# A Nanobody at the C-Terminal End of Protein McrC

The most distinctive residue of this site is a tyrosine, the very last residue of the target chain. It follows a leucine, and together they close a short loop that trails from a helix. The target is bacterial protein McrC, which partners McrB in a system that cuts methylated DNA. The binder is a nanobody of 114 residues. Everything said here about structure or binding comes from computed models of the complex and their scoring, not from experiment.

Target, protein McrC: MTTEEGDLTLSSFIDDMRMHKLFEKFILEFYKKEYPQIKVHSPRIDWALDDSNAIMLPVMQSDITLTKGNQTLIIDAKYYSRILQGYRSHSSLRSGHLYQIFTYVKNKSLEFKETQQQVSGMLLYAKTTEELQPDIVYGMSGNKIGIKSLDLNQEFPYIVNQLHTIVAEHFPLY
Starting nanobody: DVQLQESGGGLVQAGGSLRLSCAASGSVSSFAAMGWWRQAPGKEREFVARIINNGKIDLADSVKGRFTISIDSAENTLALQMNRLKPEDTAVYYCFAFRGRDYWGQGTQVTVSS

Predicted structure:
């Protein structure tokens, strides 16, 4: 099974522009296929408006959203050459990526304000050549925001096992 | 075709200790998670302990402070060290592993006499 897939590697099949879209679609479709017990989709996220005035507001849409029981995880998949930003000796996470996932999580969390639903976010990066690959979870205003890397330069079963690990970590196996 | 084989079960007096082992047909490091569940007579199977391949450990509240879960890379086994055993710990203990689907062992009986 996986040996036959080794003849057609992900990197040998895909150019740079297609890799971005394929990365998102691979993760979404993988979870849809492998986890029928989890609700897996790519929904639009409504702005939590006090006055219902949506004029000129952009559309928000998650790459992947996983829901099981009282837990929802929003995954924003990033396929870029660099995870960190900064100059000289100071490095930090990309602010635009953090603003996006935080905004998604907060607006989705407010949609569930009448329930016990816990909403978490994750930035999932394709692993780069950078020396530091962040693997961090922050608590931000009552929600967890995680940063993880997915190493695509592996045999397919190991790539897939990284995706299974995300599920094992966020959704209890009972 | 993953195969899991438990060992180390048996009869022990209350307050005693047992160490369960689970041998896997493949590398234990290849699973996203491994762990232990147990089933007492007339009860549903319940979670005991699990270890995720990133090192995170989860324990049921009823065993915290008494049981320790670990991976022995040299022996390629999952272990459950059970200390200060109580009659309530009497059950069949099942090894499980997760890699896209659940894999289960046959179970090993643990009996704690008063």
């Amino acid at each position: 099974m996986t040996t036959e897939e080794g003849d057609l590697t992900l990197s040998s099949f895909i150019d740079d522009m297609r890799m971005h879209k394929l990365f998102e679609k691979f993760i979404l479709e993988f979870y849809k296929k492998e986890y029928p017990q989890i609700k897996v989709h790519s929904p639009r996220i409504d702005w939590a408006l006090d006055d219902s005035n949506a004029i000129m507001l952009p559309v928000m849409q998650s790459d992947i959203t996983l829901t099981k029981g009282n837990q929802t995880l929003i995954i924003d998949a990033k396929y870029y050459s660099r995870i960190l930003q900064g100059y000289r000796s100071h490095s930090s996470l990309r602010s635009g990526h953090l603003y996006q996932i935080f905004t998604y999580v907060k607006n989705k969390s407010l949609e569930f304000k009448e329930t016990q639903q816990q909403v978490s976010g994750m930035l999932l990066y394709a692993k780069t050549t950078e020396e530091l690959q962040p693997d961090i979870v922050y608590g931000m205003s009552g929600n967890k925001i995680g940063i993880k890397s997915l190493d695509l330069n592996q045999e397919f079963p190991y790539i897939v096992n990284q995706l299974h690990t995300i599920v094992a970590e966020h959704f209890p196996l009972y | 075709d993953v195969q899991l084989q438990e060992s180390g079960g048996g009869l022990v007096q209350a307050g005693g200790s047992l160490r369960l082992s689970c041998a896997a047909s493949g590398s234990v490091s290849s699973f996203a998670a491994m762990g232990w569940w147990r089933q007492a007579p007339g009860k549903e199977r319940e979670f005991v302990a699990r270890i995720i391949n990133n090192g995170k450990i989860d324990l049921a509240d009823s065993v915290k402070g008494r049981f320790t879960i670990s991976i022995d890379s040299a022996e390629n086994t999952l272990a459950l060290q059970m200390n200060r055993l109580k009659p309530e710990d009497t059950a069949v203990y099942y090894c499980f592993a997760f890699r896209g689907r659940d894999y289960w062992g046959q179970g090993t009986q643990v009996t704690v006499s008063s």

Both chains are numbered sequentially, so the nanobody numbers follow no antibody scheme. On the target, the helix presents Asn161, His164, Thr165, Val167, Ala168 and Glu169, and the loop after it carries Phe171, Leu173 and the terminal Tyr174. Glu34 and Tyr35 lie alongside. In the starting model, the binder's framework residues Trp37 and Phe47 pack against Tyr174. From CDR2, Arg50 hydrogen-bonds through its side chain to the backbone of Ala168, Ile52 covers Ala168 and Glu169, and Asn53 bonds to Thr165. From CDR1, Ala32 rests on His164. From CDR3, Phe96 and Phe98 reach Leu173, and the backbone of Gly100 bonds to His164. Each round makes two edits to the parent, the best design so far.

Round 1. From what the model says, Lys56→Ser + Gly100→Glu likely diminishes binding. In the parent, Lys56 in CDR2 only grazes the target's Glu169, while Gly100 in CDR3 offers its backbone to His164. Neither replacement settles into a dependable position. One plausible reason is size: glutamate puts a bulky side chain where glycine has none. The parent stays as it was.

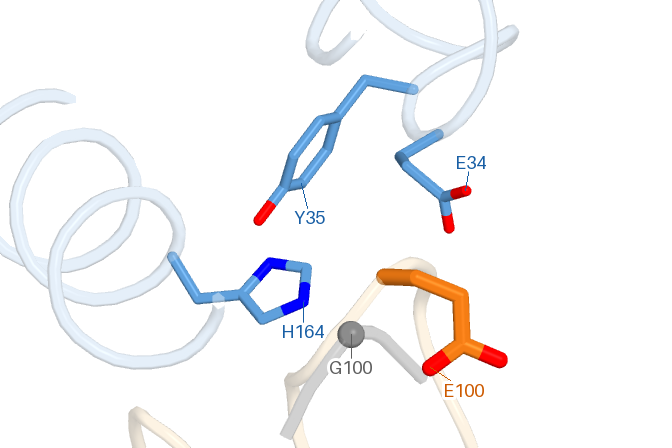
Close-up of Gly100→Glu, with the old side chain in gray, the new one in orange and the target's Glu34, Tyr35 and His164 in blue. The close-ups each come from a single predicted structure, whose polar contacts are dashed; some don't hold up in repeat predictions, and the text doesn't count them.

Round 2. The modeled complex suggests that Phe31→Ser + Lys56→Ser, versus the parent, loosens binding to the target. Phe31 in CDR1 makes slight contact with the target's Asn161, and Lys56 does the same with Glu169. The model gives no trustworthy placement for either serine. Serine is much smaller than both residues it replaces, so lost reach may be to blame. The parent is unchanged.

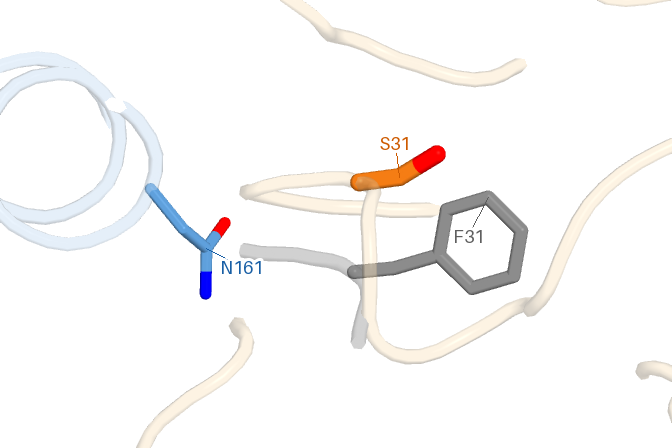
Close-up of Phe31→Ser beside the target's Asn161.

Round 3. With Ile52→Val + Phe98→Tyr introduced, the predicted affinity of the binder for the target falls. Ile52 in CDR2 packs against the target's Ala168 and Glu169; Phe98 in CDR3 lies against Tyr35, Ala168 and Leu173. The new contacts cannot be read with confidence. Tyrosine differs from phenylalanine only by a polar hydroxyl, which may be unwelcome beside nonpolar Ala168 and Leu173. Neither edit is kept.

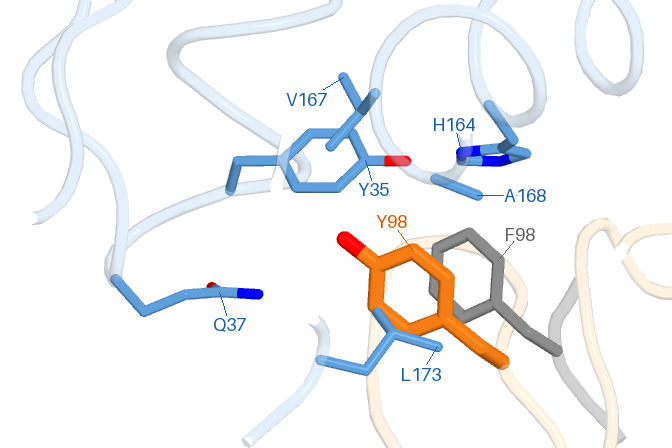
Close-up of Phe98→Tyr among the target's Tyr35, Gln37, His164, Val167, Ala168 and Leu173.

Round 4. From what the model says, Phe31→Ile + Arg50→Ser likely diminishes binding, and by a large margin. Phe31 brushes Asn161, but Arg50 does more: its side chain hydrogen-bonds to the backbone of the target's Ala168. Neither new residue has a reliable pose. Serine is short and uncharged, so it probably cannot stand in for the long arginine. The parent carries on untouched.

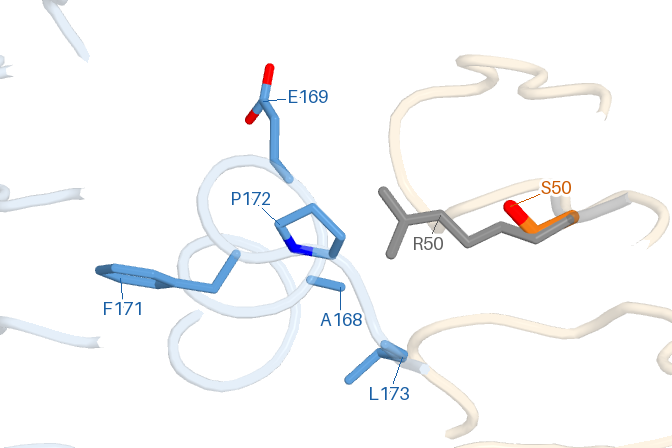
Close-up of Arg50→Ser, laid onto the parent's pose, with the target's Ala168, Glu169, Phe171, Pro172 and Leu173.

Round 5. The modeled complex suggests that Phe98→Thr + Arg99→Tyr, versus the parent, does not meaningfully change binding to the target. Thr98 gives up most of what Phe98 had, keeping only a light touch on Leu173. Next to it, Arg99 had skimmed Asn161 and His164; Tyr99 packs against both and Val160, and its side chain hydrogen-bonds to the backbone of Pro157. The gains at one position may offset the losses at the other. The pair is not adopted.

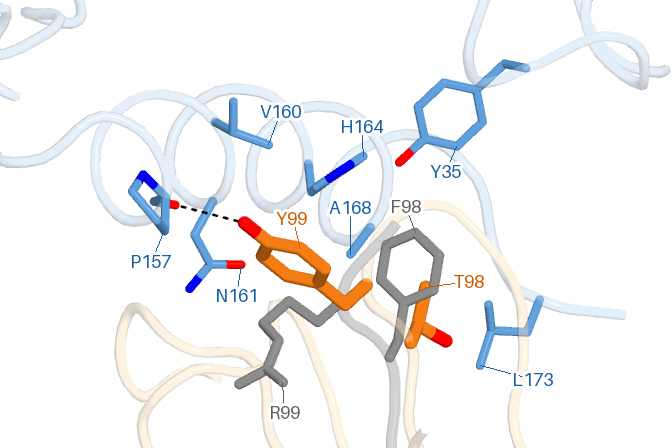
Close-up of Phe98→Thr + Arg99→Tyr with the target's Tyr35, Pro157, Val160, Asn161, His164, Ala168 and Leu173.

Round 6. With Ala32→Asn + Arg50→Phe introduced, the predicted affinity of the binder for the target falls sharply. Ala32 in CDR1 sits against the target's His164, and Arg50 holds the backbone of Ala168. The model is unsure where either replacement goes. Phenylalanine has no side-chain group able to make arginine's hydrogen bond, a likely part of the loss. The parent remains in place.

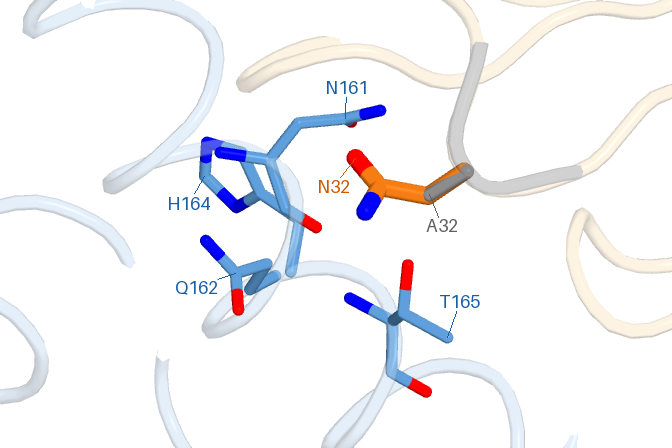
Close-up of Ala32→Asn, laid onto the parent's pose, with the target's Asn161, Gln162, His164 and Thr165.

Round 7. From what the model says, Ala33→Arg + Asn54→Asp likely diminishes binding, again by a large margin. Ala33 in CDR1 lightly meets the target's Ala168 and Leu173, and Asn54 in CDR2 lies near Glu169. No firm contacts can be assigned to the new pair. Aspartate brings a negative charge toward the negative Glu169, so repulsion may contribute. The parent is retained.

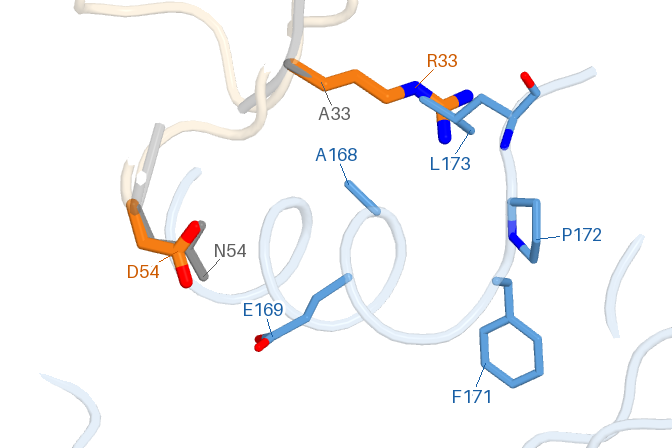
Close-up of Ala33→Arg + Asn54→Asp, laid onto the parent's pose, with the target's Ala168, Glu169, Phe171, Pro172 and Leu173.

Round 8. The modeled complex suggests that Lys56→Ile + Arg99→Gln, versus the parent, tightens binding to the target. Lys56 and Arg99 had made only marginal contact. Now Ile56 packs against Glu169, while Gln99 hydrogen-bonds to Asn161 and packs against His164. Glutamine's polar amide is probably a good match for asparagine's, though the edits came together and cannot be credited separately. Both are carried forward, and this design becomes the parent.

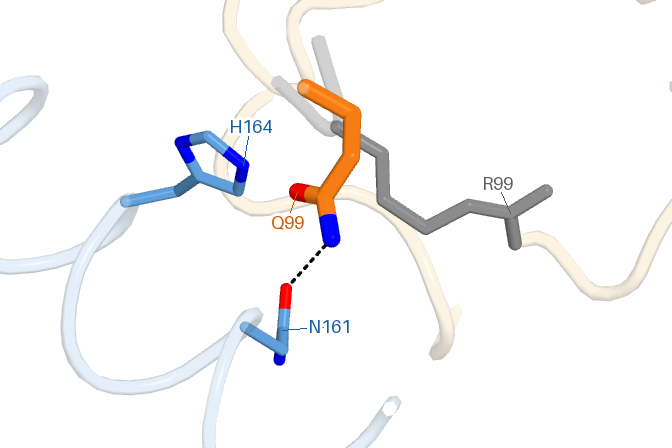
Close-up of Arg99→Gln with the target's Asn161 and His164.

Round 9. With Arg50→Lys + Ile52→Val introduced, the predicted affinity of the binder for the target rises. Lys50 keeps the side-chain hydrogen bond to the backbone of Ala168, adds one to the backbone of Phe171, and packs against Leu173. Val52 still covers Ala168 and Glu169. Elsewhere, a backbone bond to Asn161 passes from Ala32 to Ser30. Lysine retains arginine's positive charge and length, which likely lets it do the same work. Both edits join the parent.

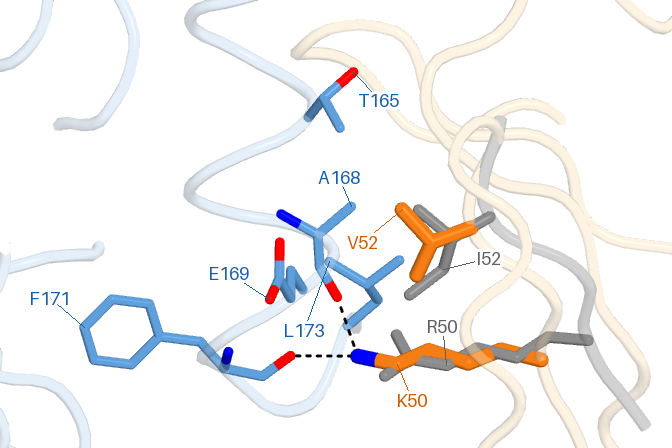
Close-up of Arg50→Lys + Ile52→Val with the target's Thr165, Ala168, Glu169, Phe171 and Leu173.

Round 10. From what the model says, Ser30→Thr + Gly100→Tyr likely diminishes binding, and severely. Ser30 in CDR1 bonds through its backbone to the target's Asn161, and Gly100 now just skirts Glu34, Tyr35 and His164. The modeled positions of the two new residues are too uncertain to interpret. As with glutamate in round 1, a large side chain at position 100 may simply not fit. The parent does not change.

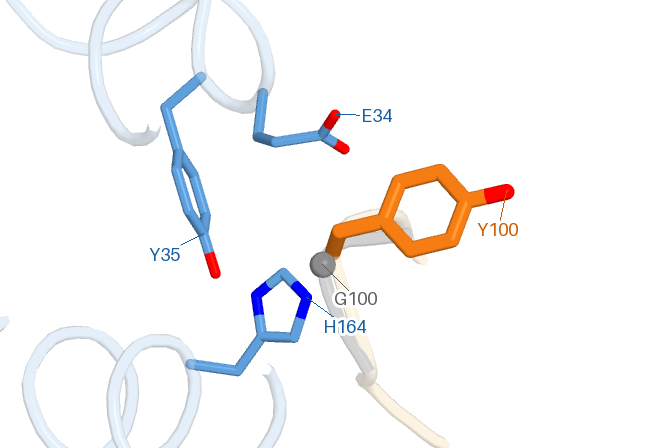
Close-up of Gly100→Tyr with the target's Glu34, Tyr35 and His164.

Round 11. The modeled complex suggests that Phe98→Leu + Gly100→Arg, versus the parent, greatly loosens binding to the target. Phe98 packs against Tyr35, Val167, Ala168 and Leu173, and Gly100 runs close to Glu34, Tyr35 and His164. Neither replacement is placed convincingly. Arginine's positive charge might have suited Glu34, so bulk is the likelier problem at position 100. Both edits are dropped.

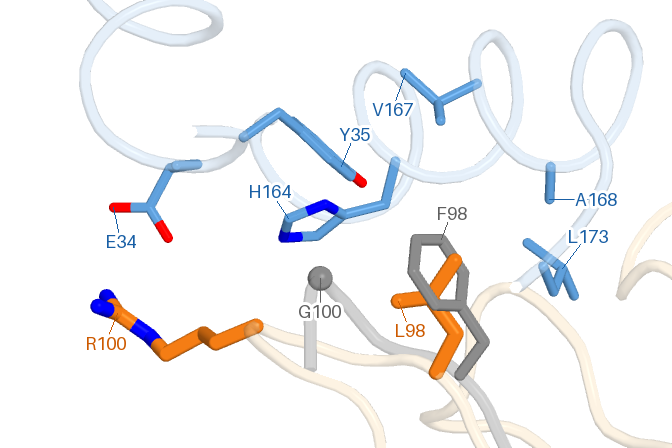
Close-up of Phe98→Leu + Gly100→Arg with the target's Glu34, Tyr35, His164, Val167, Ala168 and Leu173.

Round 12. With Phe96→Leu + Asp102→Pro introduced, the predicted affinity of the binder for the target rises. Leu96 in CDR3 packs against Leu173 just as Phe96 did. Asp102 had grazed Tyr174; Pro102 grazes Leu173 instead. Ala33 now packs against Leu173 too, but Ser30 and Asn53 each lose a hydrogen bond to Asn161. With contacts both won and lost, the model does not clearly explain the gain. Both edits are kept in a new parent.

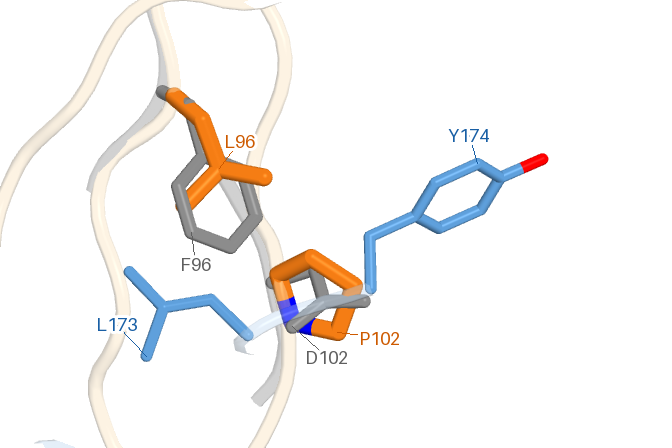
Close-up of Phe96→Leu + Asp102→Pro with the target's Leu173 and Tyr174.

Round 13. From what the model says, Leu96→Trp + Gln99→Thr likely diminishes binding. Trp96 still packs against Leu173, and Thr99 keeps the hydrogen bond to Asn161 but loses the packing on His164, probably because threonine is smaller than glutamine. Ser30 regains its backbone bond to Asn161. Against that, Ala33 and Lys50 no longer pack against Leu173, nor Val52 against Ala168. The parent holds.

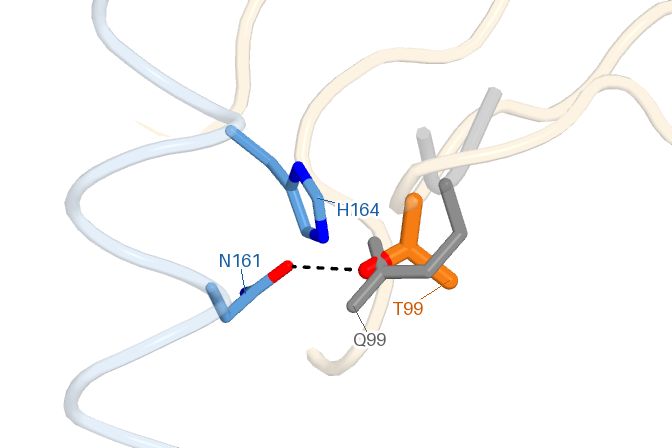
Close-up of Gln99→Thr with the target's Asn161 and His164.

Round 14. The modeled complex suggests that Ala32→Gln + Leu96→Val, versus the parent, greatly loosens binding to the target. Ala32 packs against His164 and Leu96 against Leu173, and the model finds no secure arrangement for their replacements. Glutamine is larger and more polar than alanine, which may disturb a close fit against His164. The parent is left alone.

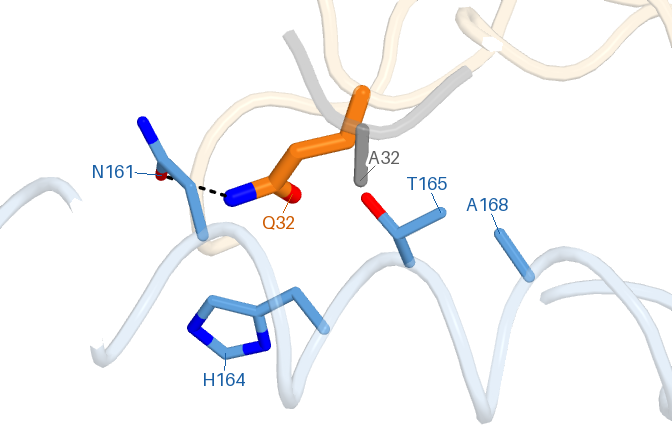
Close-up of Ala32→Gln with the target's Asn161, His164, Thr165 and Ala168.

Round 15. With Ala32→Asp + Asn53→His introduced, the predicted affinity of the binder for the target falls steeply. Ala32 lies on His164; Asn53 both packs against Thr165 and hydrogen-bonds to it. Neither new side chain can be located with assurance. Aspartate, like the other residues tried at position 32, is bigger and more polar than alanine, a likely handicap. The parent is kept.

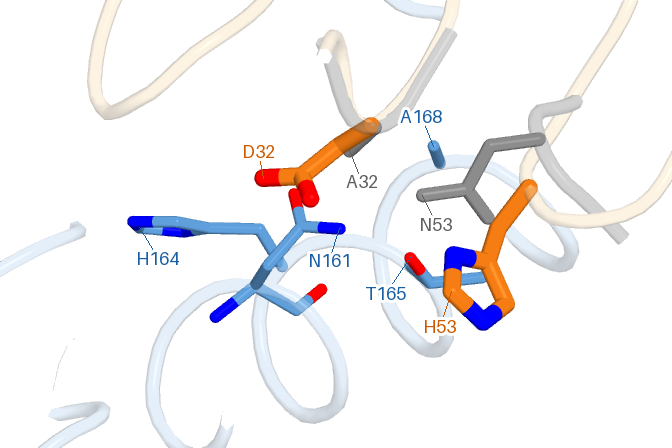
Close-up of Ala32→Asp + Asn53→His, laid onto the parent's pose, with the target's Asn161, His164, Thr165 and Ala168.

The overall best is therefore the design from round 12, which carries Arg50→Lys, Ile52→Val, Lys56→Ile, Phe96→Leu, Arg99→Gln and Asp102→Pro. It is predicted to bind far better than the starting nanobody, and its modeled interface is moderately confident.

Final nanobody: DVQLQESGGGLVQAGGSLRLSCAASGSVSSFAAMGWWRQAPGKEREFVAKIVNNGIIDLADSVKGRFTISIDSAENTLALQMNRLKPEDTAVYYCLAFQGRPYWGQGTQVTVSS

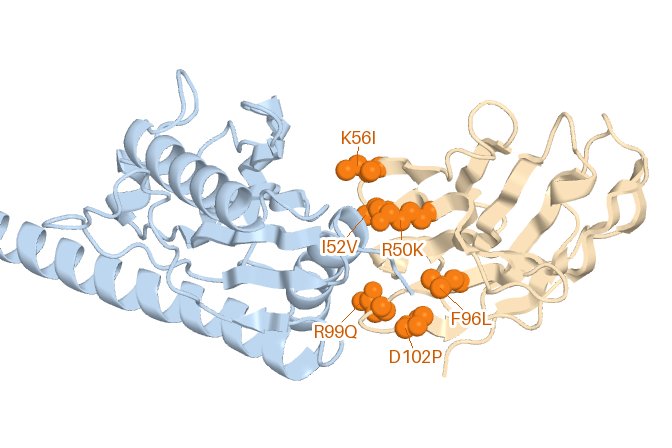
The whole final complex, with the target in pale blue, the binder in pale orange and the side chains that differ from the start as orange spheres.

What does this target want from a binder? Every round changed two residues, so each lesson about a single position is provisional. The predictions favor a nonpolar group around Leu173, with Leu96 and Phe98 at its center and Ala33 beside them. At position 96, leucine fares better than tryptophan or valine in the pairs tried. At 98, tyrosine and leucine appear in losing pairs, while threonine breaks even only alongside Tyr99. Tyr174 is met by framework residues Trp37, Arg45 and Trp104, none of which was varied.

Position 50 favors a long, positively charged side chain that can hydrogen-bond to the backbone of Ala168; serine and phenylalanine both accompany large losses. Next to it, valine or isoleucine can cover Ala168 and Glu169 from position 52. Near Glu169, position 56 seems to prefer isoleucine to serine, and Asn54, which hydrogen-bonds to Glu169 in the final model, is best not exchanged for a negative charge. Asn53 suits Thr165, and Gln99 serves both Asn161 and His164.

The clearest warnings concern small residues. Asparagine, glutamine and aspartate at position 32 all come with large predicted losses, as do tyrosine and arginine at position 100, where glutamate also does worse. The predictions favor leaving Ala32 and Gly100 small, and seeking improvement at neighboring positions that touch the target only lightly.